# Fitting a nanobody to a Bacillaceae DUF4397 domain-containing protein

A helical surface that mixes methionine, leucine and tyrosine with long polar and charged side chains poses an awkward problem: a binder has to cover the greasy parts while leaving the polar groups access to water or a hydrogen-bond partner. The DUF4397 domain-containing protein from Bacillaceae presented such a site to this nanobody. Every structure and binding effect described here was computed rather than measured.

Target sequence: MNEIDRYIQKAVMYDLLARYYQYKDRDQYEKYMRKHMEYVEKLAKSREEERVDDAGRIRVFHASPNAPAVDVYVNGQKILRNMKYKQLSQYMKVPKGEHRIDVYPAGHTTSPVLSQTIQVLPKMTYTLAVIGDVHRLQLLSILDEPYAPYGKAKVRFAHFSPDAPAVDIALRGGDVLFQNASFGKVTNYIEAPVNEKLHVDVRVAGTNQVVLSIPNVRFQPNKSYTVVAVGYVSRTPSLEVLVLES

Starting nanobody: QVQLVESGGGLVQAGGSLRLSCAASERAIRSYIFGWFRQAPGKEREFVAAIARSGDITDYADSVKGRFTISRDNNKNTISLQMNSLKPEDTAVYYCAAFRLRRTGGGLELEEHWGQGTQVTVSS

Backbone model:
């Protein structure tokens, strides 16, 4: 029997004893009312601690290269204001369960550009990415793994460039790290080298054609990273890579 | 229909032990908390011990704590009071009681049911 069930049963027992004495013995009534209230308070405190312990975390990433700044609502409450392309919010705690996410152009409340329900599991961490062209926005709920093994780093790739083809992510002169990632793909994590300079090429998938080259990429130990391609190949804002730390 | 029948009372010398039993109807054992109360001649009925529907949750009057143990056996529909280290002050009629809240048109009210009692006499 868990502690909450124990407090409920004591609270009920003392309530019944207090009611028995209510018109019979004032001192006994007050005694049992105090005991009843003690366990009601313990129950309330225990439920608050359990609810916090079960919370998940979310953050929002604006990855739509032609969408305006947005305001973001969770269950009808504005949580982010004037979030611009390439901006990433801090993580915020949310209760487990379903949450409605509404995204509006900044300063507007009449028609959301995106409205979607997400599921938050207990103690899990998510990045909610707003992706795609402004007229075809999607909200992608991405499960984050925010910790890496001691002394190590891990990295994954997310393809959020709306007009880029599928790409391979490779080290220059070295191995392909992620293969054939198309728009909307978020890869699995792999172990990343720590404390050294890496040169990363983004190639058209299955070819040697480099569409973007990123020198001087460094990963720190004990960190979890998502490397994200954003922007357009054929127009502004141009294709670029962002490194998001969990 | 809630029925409670006590047994196990009698005469015992100080320092001795007795075990009281309360037979309860099957419906009562599932939905009520149970207690033992006692009444000495010329005194008001006083609380002795209570047990929740879970047998692990109990409470005792200070005067009997450490000497008396309330228990329940849901398979036998009984509530028991093991009384050890008995004193002359424990001499009383002992009553089994069943309590719950009952919803009425005016709100919640205490529903209480009592056995007929069993006499315990502790001689010096």
């Amino acid at each position: 029997m868990n502690e909450i069930d124990r407090y409920i049963q004591k609270a009920v027992m003392y309530d019944l004893l207090a009611r028995y004495y209510q018109y019979k013995d004032r001192d006994q009534y007050e005694k049992y009312m105090r005991k009843h209230m003690e366990y009601v308070e313990k129950l309330a405190k225990s439920r608050e601690e359990e609810r916090v312990d079960d919370a998940g975390r979310i953050r929002v990433f604006h990855a739509s290269p032609n969408a305006p700044a947005v305001d973001v609502y969770v269950n009808g409450q504005k949580i982010l204001r004037n979030m611009k392309y390439k901006q990433l919010s801090q993580y915020m705690k949310v209760p487990k369960g379903e949450h409605r996410i509404d995204v509006y152009p900044a300063g507007h409340t009449t028609s959301p550009v995106l409205s979607q329900t997400i599921q938050v599991l207990p103690k899990m961490t998510y990045t909610l990415a707003v992706i795609g062209d402004v007229h075809r926005l999607q909200l992608l709920s991405i499960l984050d793994e925010p910790y890496a093994p001691y002394g190590k780093a891990k990295v994954r790739f997310a393809h959020f460039s709306p007009d880029a083809p599928a790409v391979d992510i490779a080290l220059r002169g070295g191995d392909v790290l992620f293969q054939n990632a198309s728009f909307g793909k978020v890869t699995n994590y792999i172990e990343a080298p720590v404390n050294e300079k890496l040169h990363v090429d983004v190639r058209v998938a299955g070819t040697n054609q480099v569409v973007l080259s990123i020198p001087n990429v460094r990963f720190q130990p004990n960190k979890s990273y998502t490397v994200v391609a954003v922007g357009y190949v054929s127009r502004t804002p141009s294709l670029e890579v962002l490194v998001l730390e969990s | 229909q809630v029925q409670l029948v006590e047994s196990g009372g009698g005469l015992v010398q100080a320092g001795g032990s007795l075990r009281l039993s309360c037979a309860a109807s099957e419906r009562a054992i599932r939905s009520y908390i149970f207690g033992w109360f006692r009444q000495a001649p010329g005194k008001e009925r006083e609380f002795v011990a209570a047990i929740a529907r879970s047998g692990d949750i109990t409470d005792y009057a200070d005067s009997v704590k450490g000497r008396f143990t309330i228990s329940r056996d849901n398979n036998k529909n009984t509530i028991s009071l093991q009384m050890n280290s008995l004193k002359p002050e424990d001499t009383a009629v002992y009553y089994c009681a069943a309590f719950r809240l009952r919803r009425t048109g005016g709100g919640l009210e205490l529903e209480e049911h009592w056995g007929q009692g069993t006499q315990v006499t502790v001689s010096s």

Numbering runs sequentially along each chain, without an antibody scheme. Initially, CDR1 and CDR2 covered the target helix around Gln9 and Met13, while CDR3 and the framework gathered around its Leu16, Leu17 and Tyr20. Each candidate was built on and compared with the baseline, the best design up to that point.

## Ile33Tyr, Arg103Tyr and Gly106Tyr

Ile33Tyr in CDR1, with Arg103Tyr and Gly106Tyr in CDR3, left predicted binding about the same. The pose shifted, and Tyr33 added target Val12 to isoleucine's contacts with Met13 and Leu16. Neither CDR3 tyrosine found a steady partner, and binder Asp59 lost its salt bridge to target Lys35. The baseline stayed.

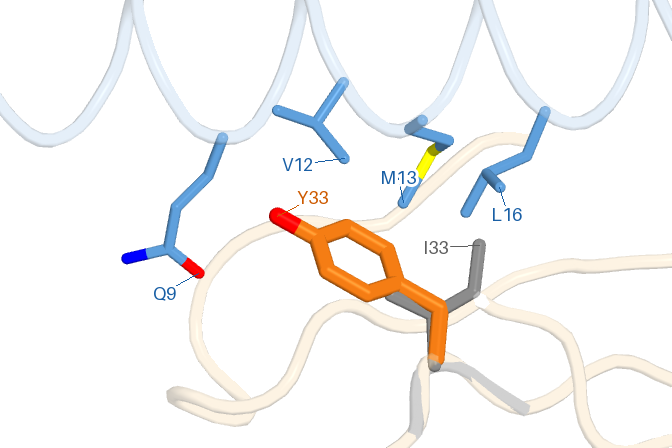
Ile33Tyr near target Gln9, Val12, Met13 and Leu16, with the old binder overlaid on the new pose (old side chain gray, new orange, target blue). Dashes in these pictures mark polar contacts in a single prediction; some don't hold up in repeat predictions, and the text doesn't count them.

## Ala52Val, Arg53Gln and Asp59His

The CDR2 changes Ala52Val, Arg53Gln and Asp59His ranked about level with the baseline and were dropped. Val52 reached target Met13, while Gln53 lost a marginal contact with target Gln9. His59 exchanged aspartate's polar bonds to target Tyr14 and Lys35 for broader packing and a hydrogen bond to Tyr32. These trades may have cancelled out.

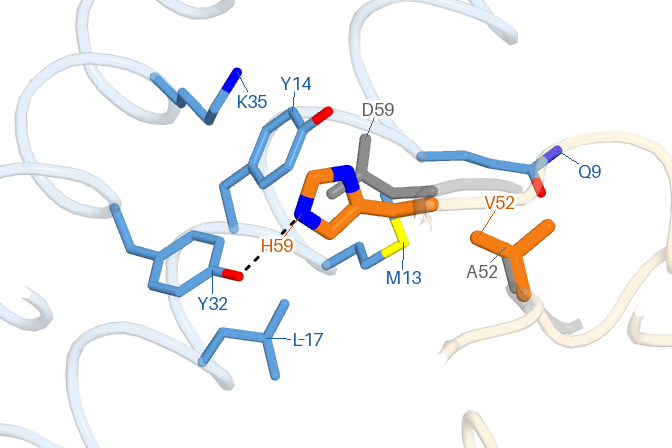
Asp59His and Ala52Val among target Gln9, Met13, Tyr14, Tyr32 and Lys35.

## Leu108Pro

Leu108Pro in CDR3 made no appreciable difference to predicted binding and was not kept. A backbone hydrogen bond to target Arg19 gave way to a glancing contact, but binder Glu44 also no longer sat near the like-charged target Asp25, possibly compensating.

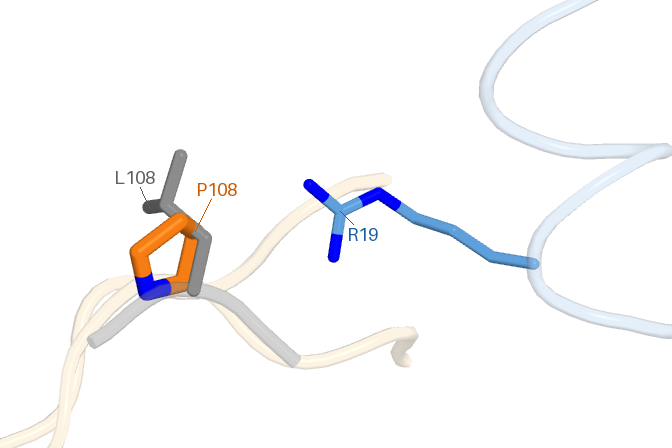
Leu108Pro beside target Arg19, with the old binder overlaid on the new pose.

## Asp56Ser, Phe99Leu and Thr104Arg

With Asp56Ser in CDR2 and Phe99Leu and Thr104Arg in CDR3, predicted binding was weaker, so the baseline stood. Phe99 had rested against target Leu16, Leu17 and Tyr20, whereas the smaller leucine only grazed Leu16. Binder positions 56 and 104 made little contact either way, making lost hydrophobic packing the likeliest cause, though it was not isolated.

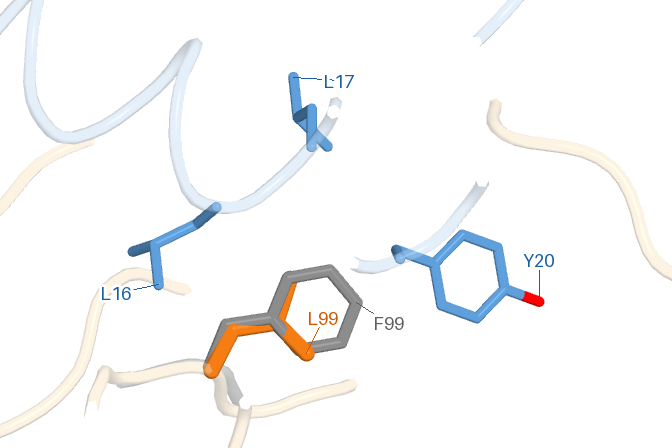
Phe99Leu facing target Leu16, Leu17 and Tyr20.

## Arg100Ile, Leu101Tyr and Leu110Ile

The CDR3 candidate Arg100Ile, Leu101Tyr and Leu110Ile ranked far lower and was discarded. Both leucines had lain against target Leu16 and Arg19, with Leu110 also meeting target Tyr20, while Arg100 hardly engaged. A bulky ring and a beta-branched side chain might fit poorly there, but no reliable pose emerged to check this.

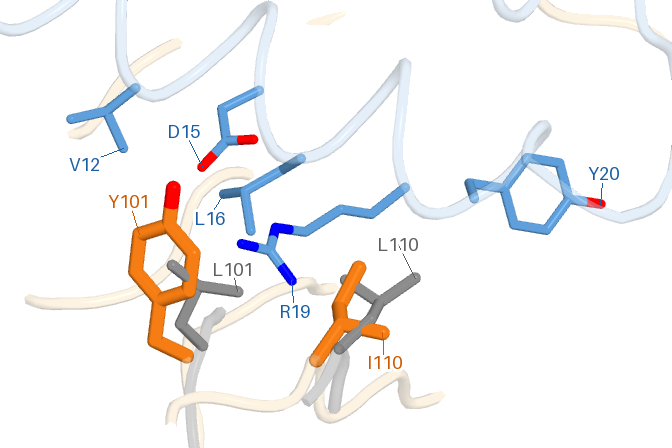
Leu101Tyr and Leu110Ile overlaid on the earlier pose, near target Leu16, Arg19 and Tyr20.

## Ile33Tyr

Carrying Ile33Tyr alone, the nanobody was predicted to bind more tightly. The ring covered target Val12 as well as Met13 and Leu16, and the residue hydrogen-bonded to the backbone of target Gln9. Tyrosine plausibly suited this spot by pairing a broad nonpolar face with a polar tip. Binder Ser54 and Thr58 also gained hydrogen bonds to target Gln9 and Lys10, although the salt bridge to target Lys35 disappeared. This became the baseline.

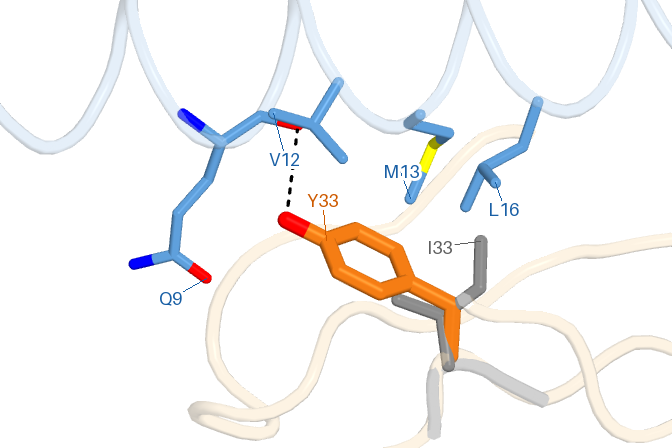
Ile33Tyr against target Gln9, Val12, Met13 and Leu16, with the old binder overlaid on the new pose.

## Gly106Tyr

Adding Gly106Tyr left the ranking essentially unchanged, and glycine stayed. Neither residue held a steady target contact. Since this candidate differed from the first only at binder position 103, Arg103Tyr may have offset the benefit of Tyr33 in that setting.

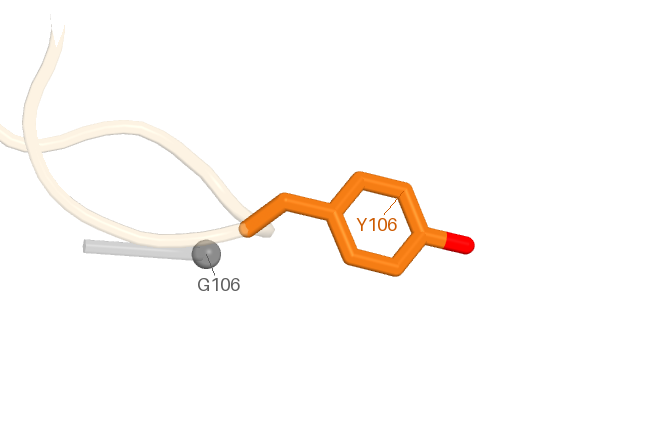
Gly106Tyr, with no target residue near enough to draw.

## Ile57Tyr and Gly106Tyr

Pairing Ile57Tyr in CDR2 with Gly106Tyr gave a predicted loss, and neither was kept. Tyr57 gained a hydrogen bond to target Asp5 but gave up isoleucine's packing against target Lys10. Tyr106 again had no steady partner, which pointed toward position 57.

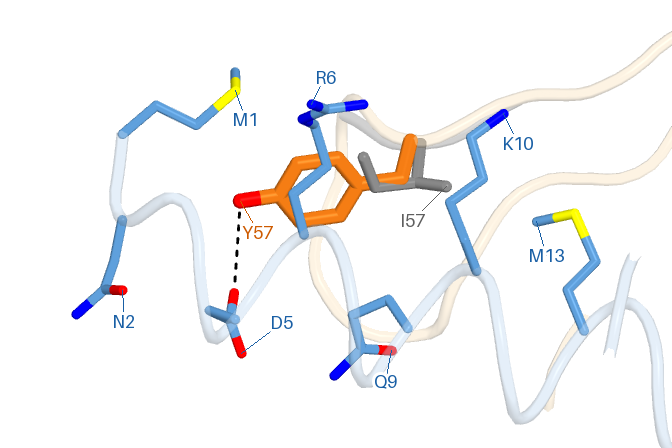
Ile57Tyr near target Met1, Asp5, Arg6, Gln9 and Lys10.

## Tyr33His, Ile57Leu and Phe99Tyr

Tyr33His, Ile57Leu and Phe99Tyr, one change in each CDR, ranked far lower and were rejected. The original residues had together covered the target from Met1 to Tyr20. More polar rings at binder positions 33 and 99 may have suited its hydrophobic stretch poorly, but without a trustworthy pose the cause remained open.

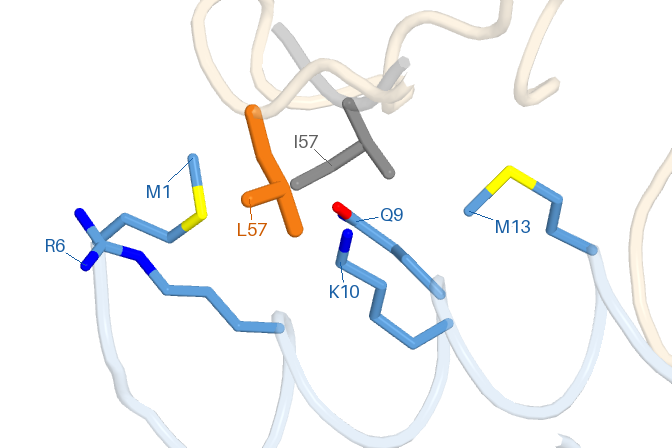
Ile57Leu beside target Met1, Arg6, Gln9 and Lys10.

## Tyr33Glu, Ile57Leu and Leu108Met

Together, Tyr33Glu, Ile57Leu and Leu108Met were predicted to destabilize the complex greatly. Of tyrosine's target partners, Glu33 retained only Leu16. Leu57 lost target Met1, while Met108 preserved the backbone bond to target Arg19. Replacing a ring with a charge beside nonpolar residues was probably costly, though the other changes may have contributed. None went forward.

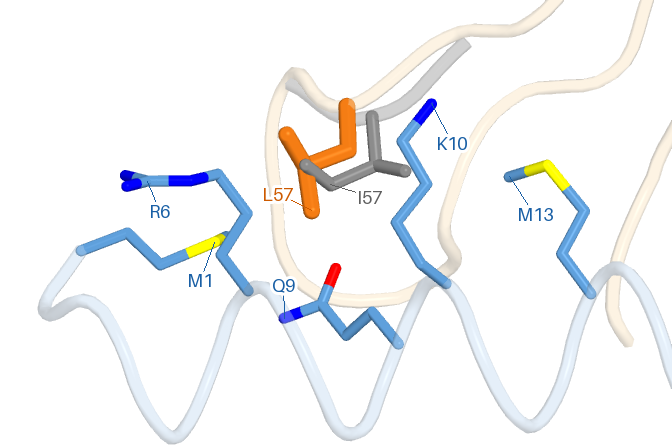
Ile57Leu with target Met1, Arg6, Gln9, Lys10 and Met13.

## Ile57Tyr

With only Ile57Tyr added, the nanobody was predicted to bind more weakly, so isoleucine stayed. Tyrosine again traded target Lys10 for Asp5, and a hydrogen bond to target Gln9 passed from binder Ser54 to Tyr33. In this background, the new contacts apparently did not repay those lost.

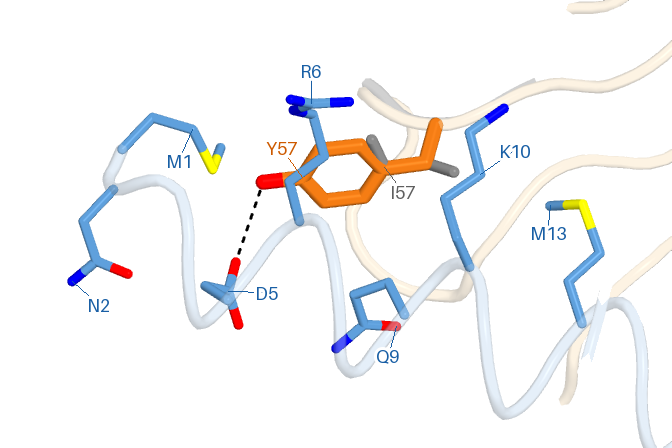
Ile57Tyr among target Met1, Asp5, Arg6, Gln9 and Lys10.

## Phe99Met, Arg100Glu and Arg103Tyr

The CDR3 changes Phe99Met, Arg100Glu and Arg103Tyr produced a predicted gain, and all entered the baseline. Met99 maintained phenylalanine's contacts with target Leu16 and Tyr20. Where Arg100 had merely brushed the helix, Glu100 formed a salt bridge with target Lys185. Tyr103, replacing an unengaged arginine, lay across target Leu140, Ser141, Ile142 and Val186 and hydrogen-bonded to the Leu143 backbone.

CDR1 also picked up target Val176 and Gln179, so the interface now spread onto neighboring strands and loops. Tyr103 had found no partner in the first candidate, suggesting that its fit depended on the surrounding CDR3 sequence.

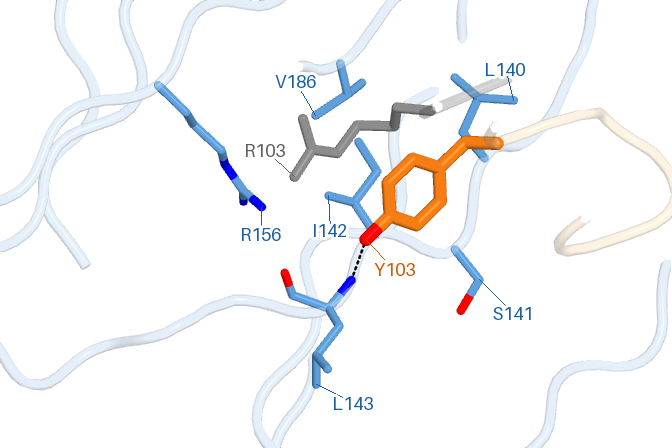
Arg103Tyr near target Leu140, Ser141, Ile142, Leu143 and Val186, with the old binder overlaid on the new pose.

## Tyr103Asp, Thr104Pro and Leu110Ile

Tyr103Asp, Thr104Pro and Leu110Ile in CDR3 brought a large predicted loss and were discarded. No dependable pose was found, so explanations were tentative. Aspartate removed the ring from a largely nonpolar patch, proline may have constrained the loop at a lightly engaged position, and isoleucine could have disturbed packing against target Arg19 and Tyr20.

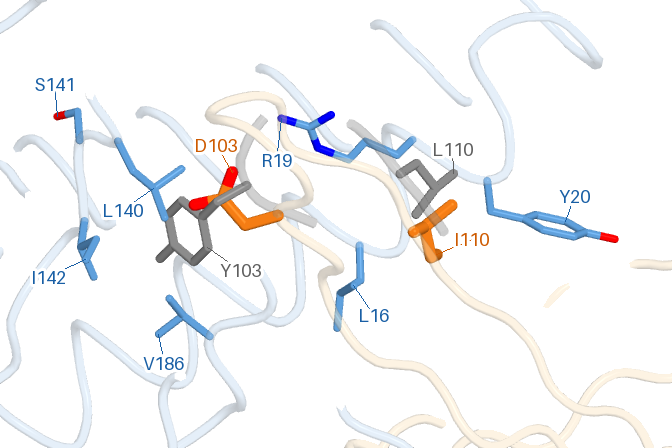
Tyr103Asp and Leu110Ile with target Arg19, Tyr20, Leu140, Ile142 and Val186.

## Thr104Asp and Leu108Phe

Predicted binding was much weaker with Thr104Asp and Leu108Phe, leaving the baseline in place. Asp104 only skimmed target Leu140. Phe108 kept the backbone bond to target Arg19 but moved its packing to Ser141 and Ile142, where it may have competed with binder Tyr103. That tyrosine lost its bond to target Leu143, and binder Met99 lost target Tyr20. A new backbone bond from binder Gly106 to target Leu139 evidently did not compensate.

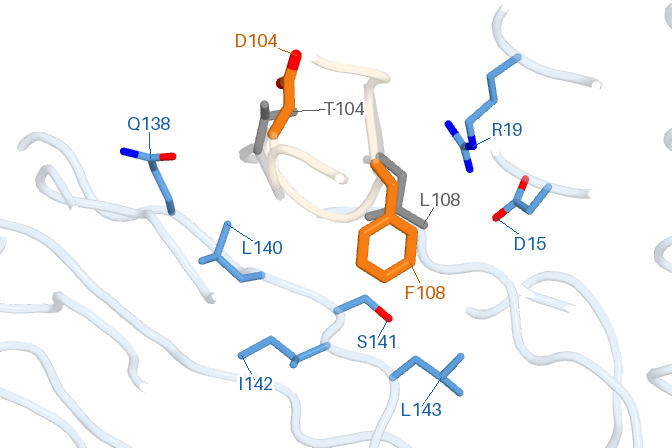
Leu108Phe and Thr104Asp near target Arg19, Leu140, Ser141 and Ile142.

## Ala52Asn and Glu100Gln

Ala52Asn in CDR2 with Glu100Gln in CDR3 ranked far lower and was not retained. Neutral Gln100 replaced the salt bridge to target Lys185 with a hydrogen bond to Asn188. Asn52 touched target Gln9 more loosely than alanine had, and binder Arg53 and Ala28 lost backbone bonds to target Gln9 and Gln179, respectively. Lost charge pairing, a disturbed CDR2 or both could have been responsible.

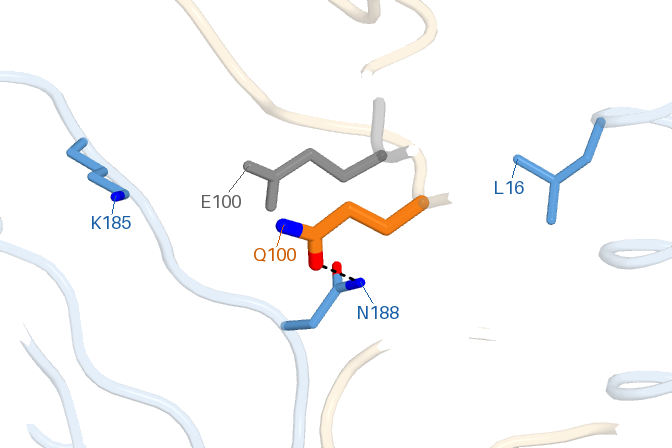
Glu100Gln beside target Leu16, Lys185 and Asn188.

## Ile57Tyr and Leu108Pro

Combined, Ile57Tyr and Leu108Pro were predicted to stabilize the complex, and both were kept. Tyr57 again exchanged target Lys10 for Asp5. This time Pro108 preserved leucine's packing and backbone bond with target Arg19, and binder Glu112 gained contact with target Tyr20, while binder Ala28 and Arg53 lost some packing.

On earlier baselines, Ile57Tyr had ranked lower and Leu108Pro about level. Proline may have steadied the remodelled CDR3, but the contacts did not clearly explain the reversal, and neither change was tested alone here.

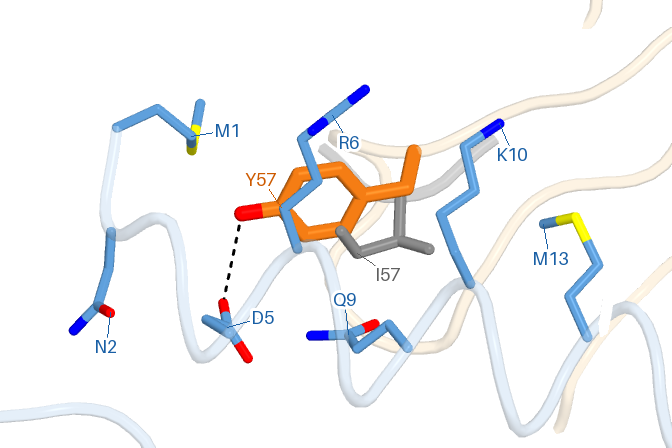
Ile57Tyr alongside target Met1, Asp5, Arg6, Gln9 and Lys10.

## What the predictions favored

That last candidate was the best overall and ranked far higher than the start, with a confidently predicted interface. It carried Ile33Tyr, Ile57Tyr, Phe99Met, Arg100Glu, Arg103Tyr and Leu108Pro.

Final nanobody: QVQLVESGGGLVQAGGSLRLSCAASERAIRSYYFGWFRQAPGKEREFVAAIARSGDYTDYADSVKGRFTISRDNNKNTISLQMNSLKPEDTAVYYCAAMELRYTGGGPELEEHWGQGTQVTVSS

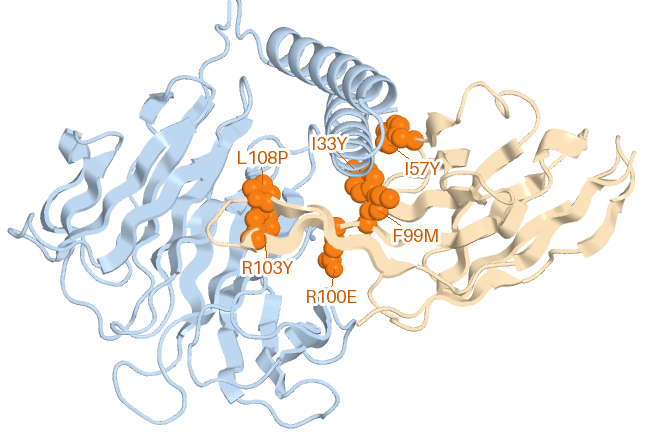
The final complex, with the target pale blue, the binder pale orange and the side chains that differ from the start as orange spheres.

Along the helix, the predictions favored tyrosine at binder position 33, covering target Val12, Met13 and Leu16 while bonding to Gln9. This was the only change to give a predicted gain alone. The target's Leu16-to-Tyr21 stretch was served by binder Phe37, Phe47, Leu101, Leu110 and Trp114, plus a long or aromatic nonpolar residue, methionine or phenylalanine, at 99.

Beyond the helix, the favored combination placed an acid at binder position 100 opposite target Lys185 and an aromatic ring at 103 over target Ile142 and Val186. Binder Tyr57 and Pro108 were favored only as a pair within that wider interface.

The predictions argued against acids at binder positions 33 and 103, a neutral amide in place of Glu100, phenylalanine at 108 and reshaping the leucines at 101 and 110, although each of those warnings came from a candidate with several changes.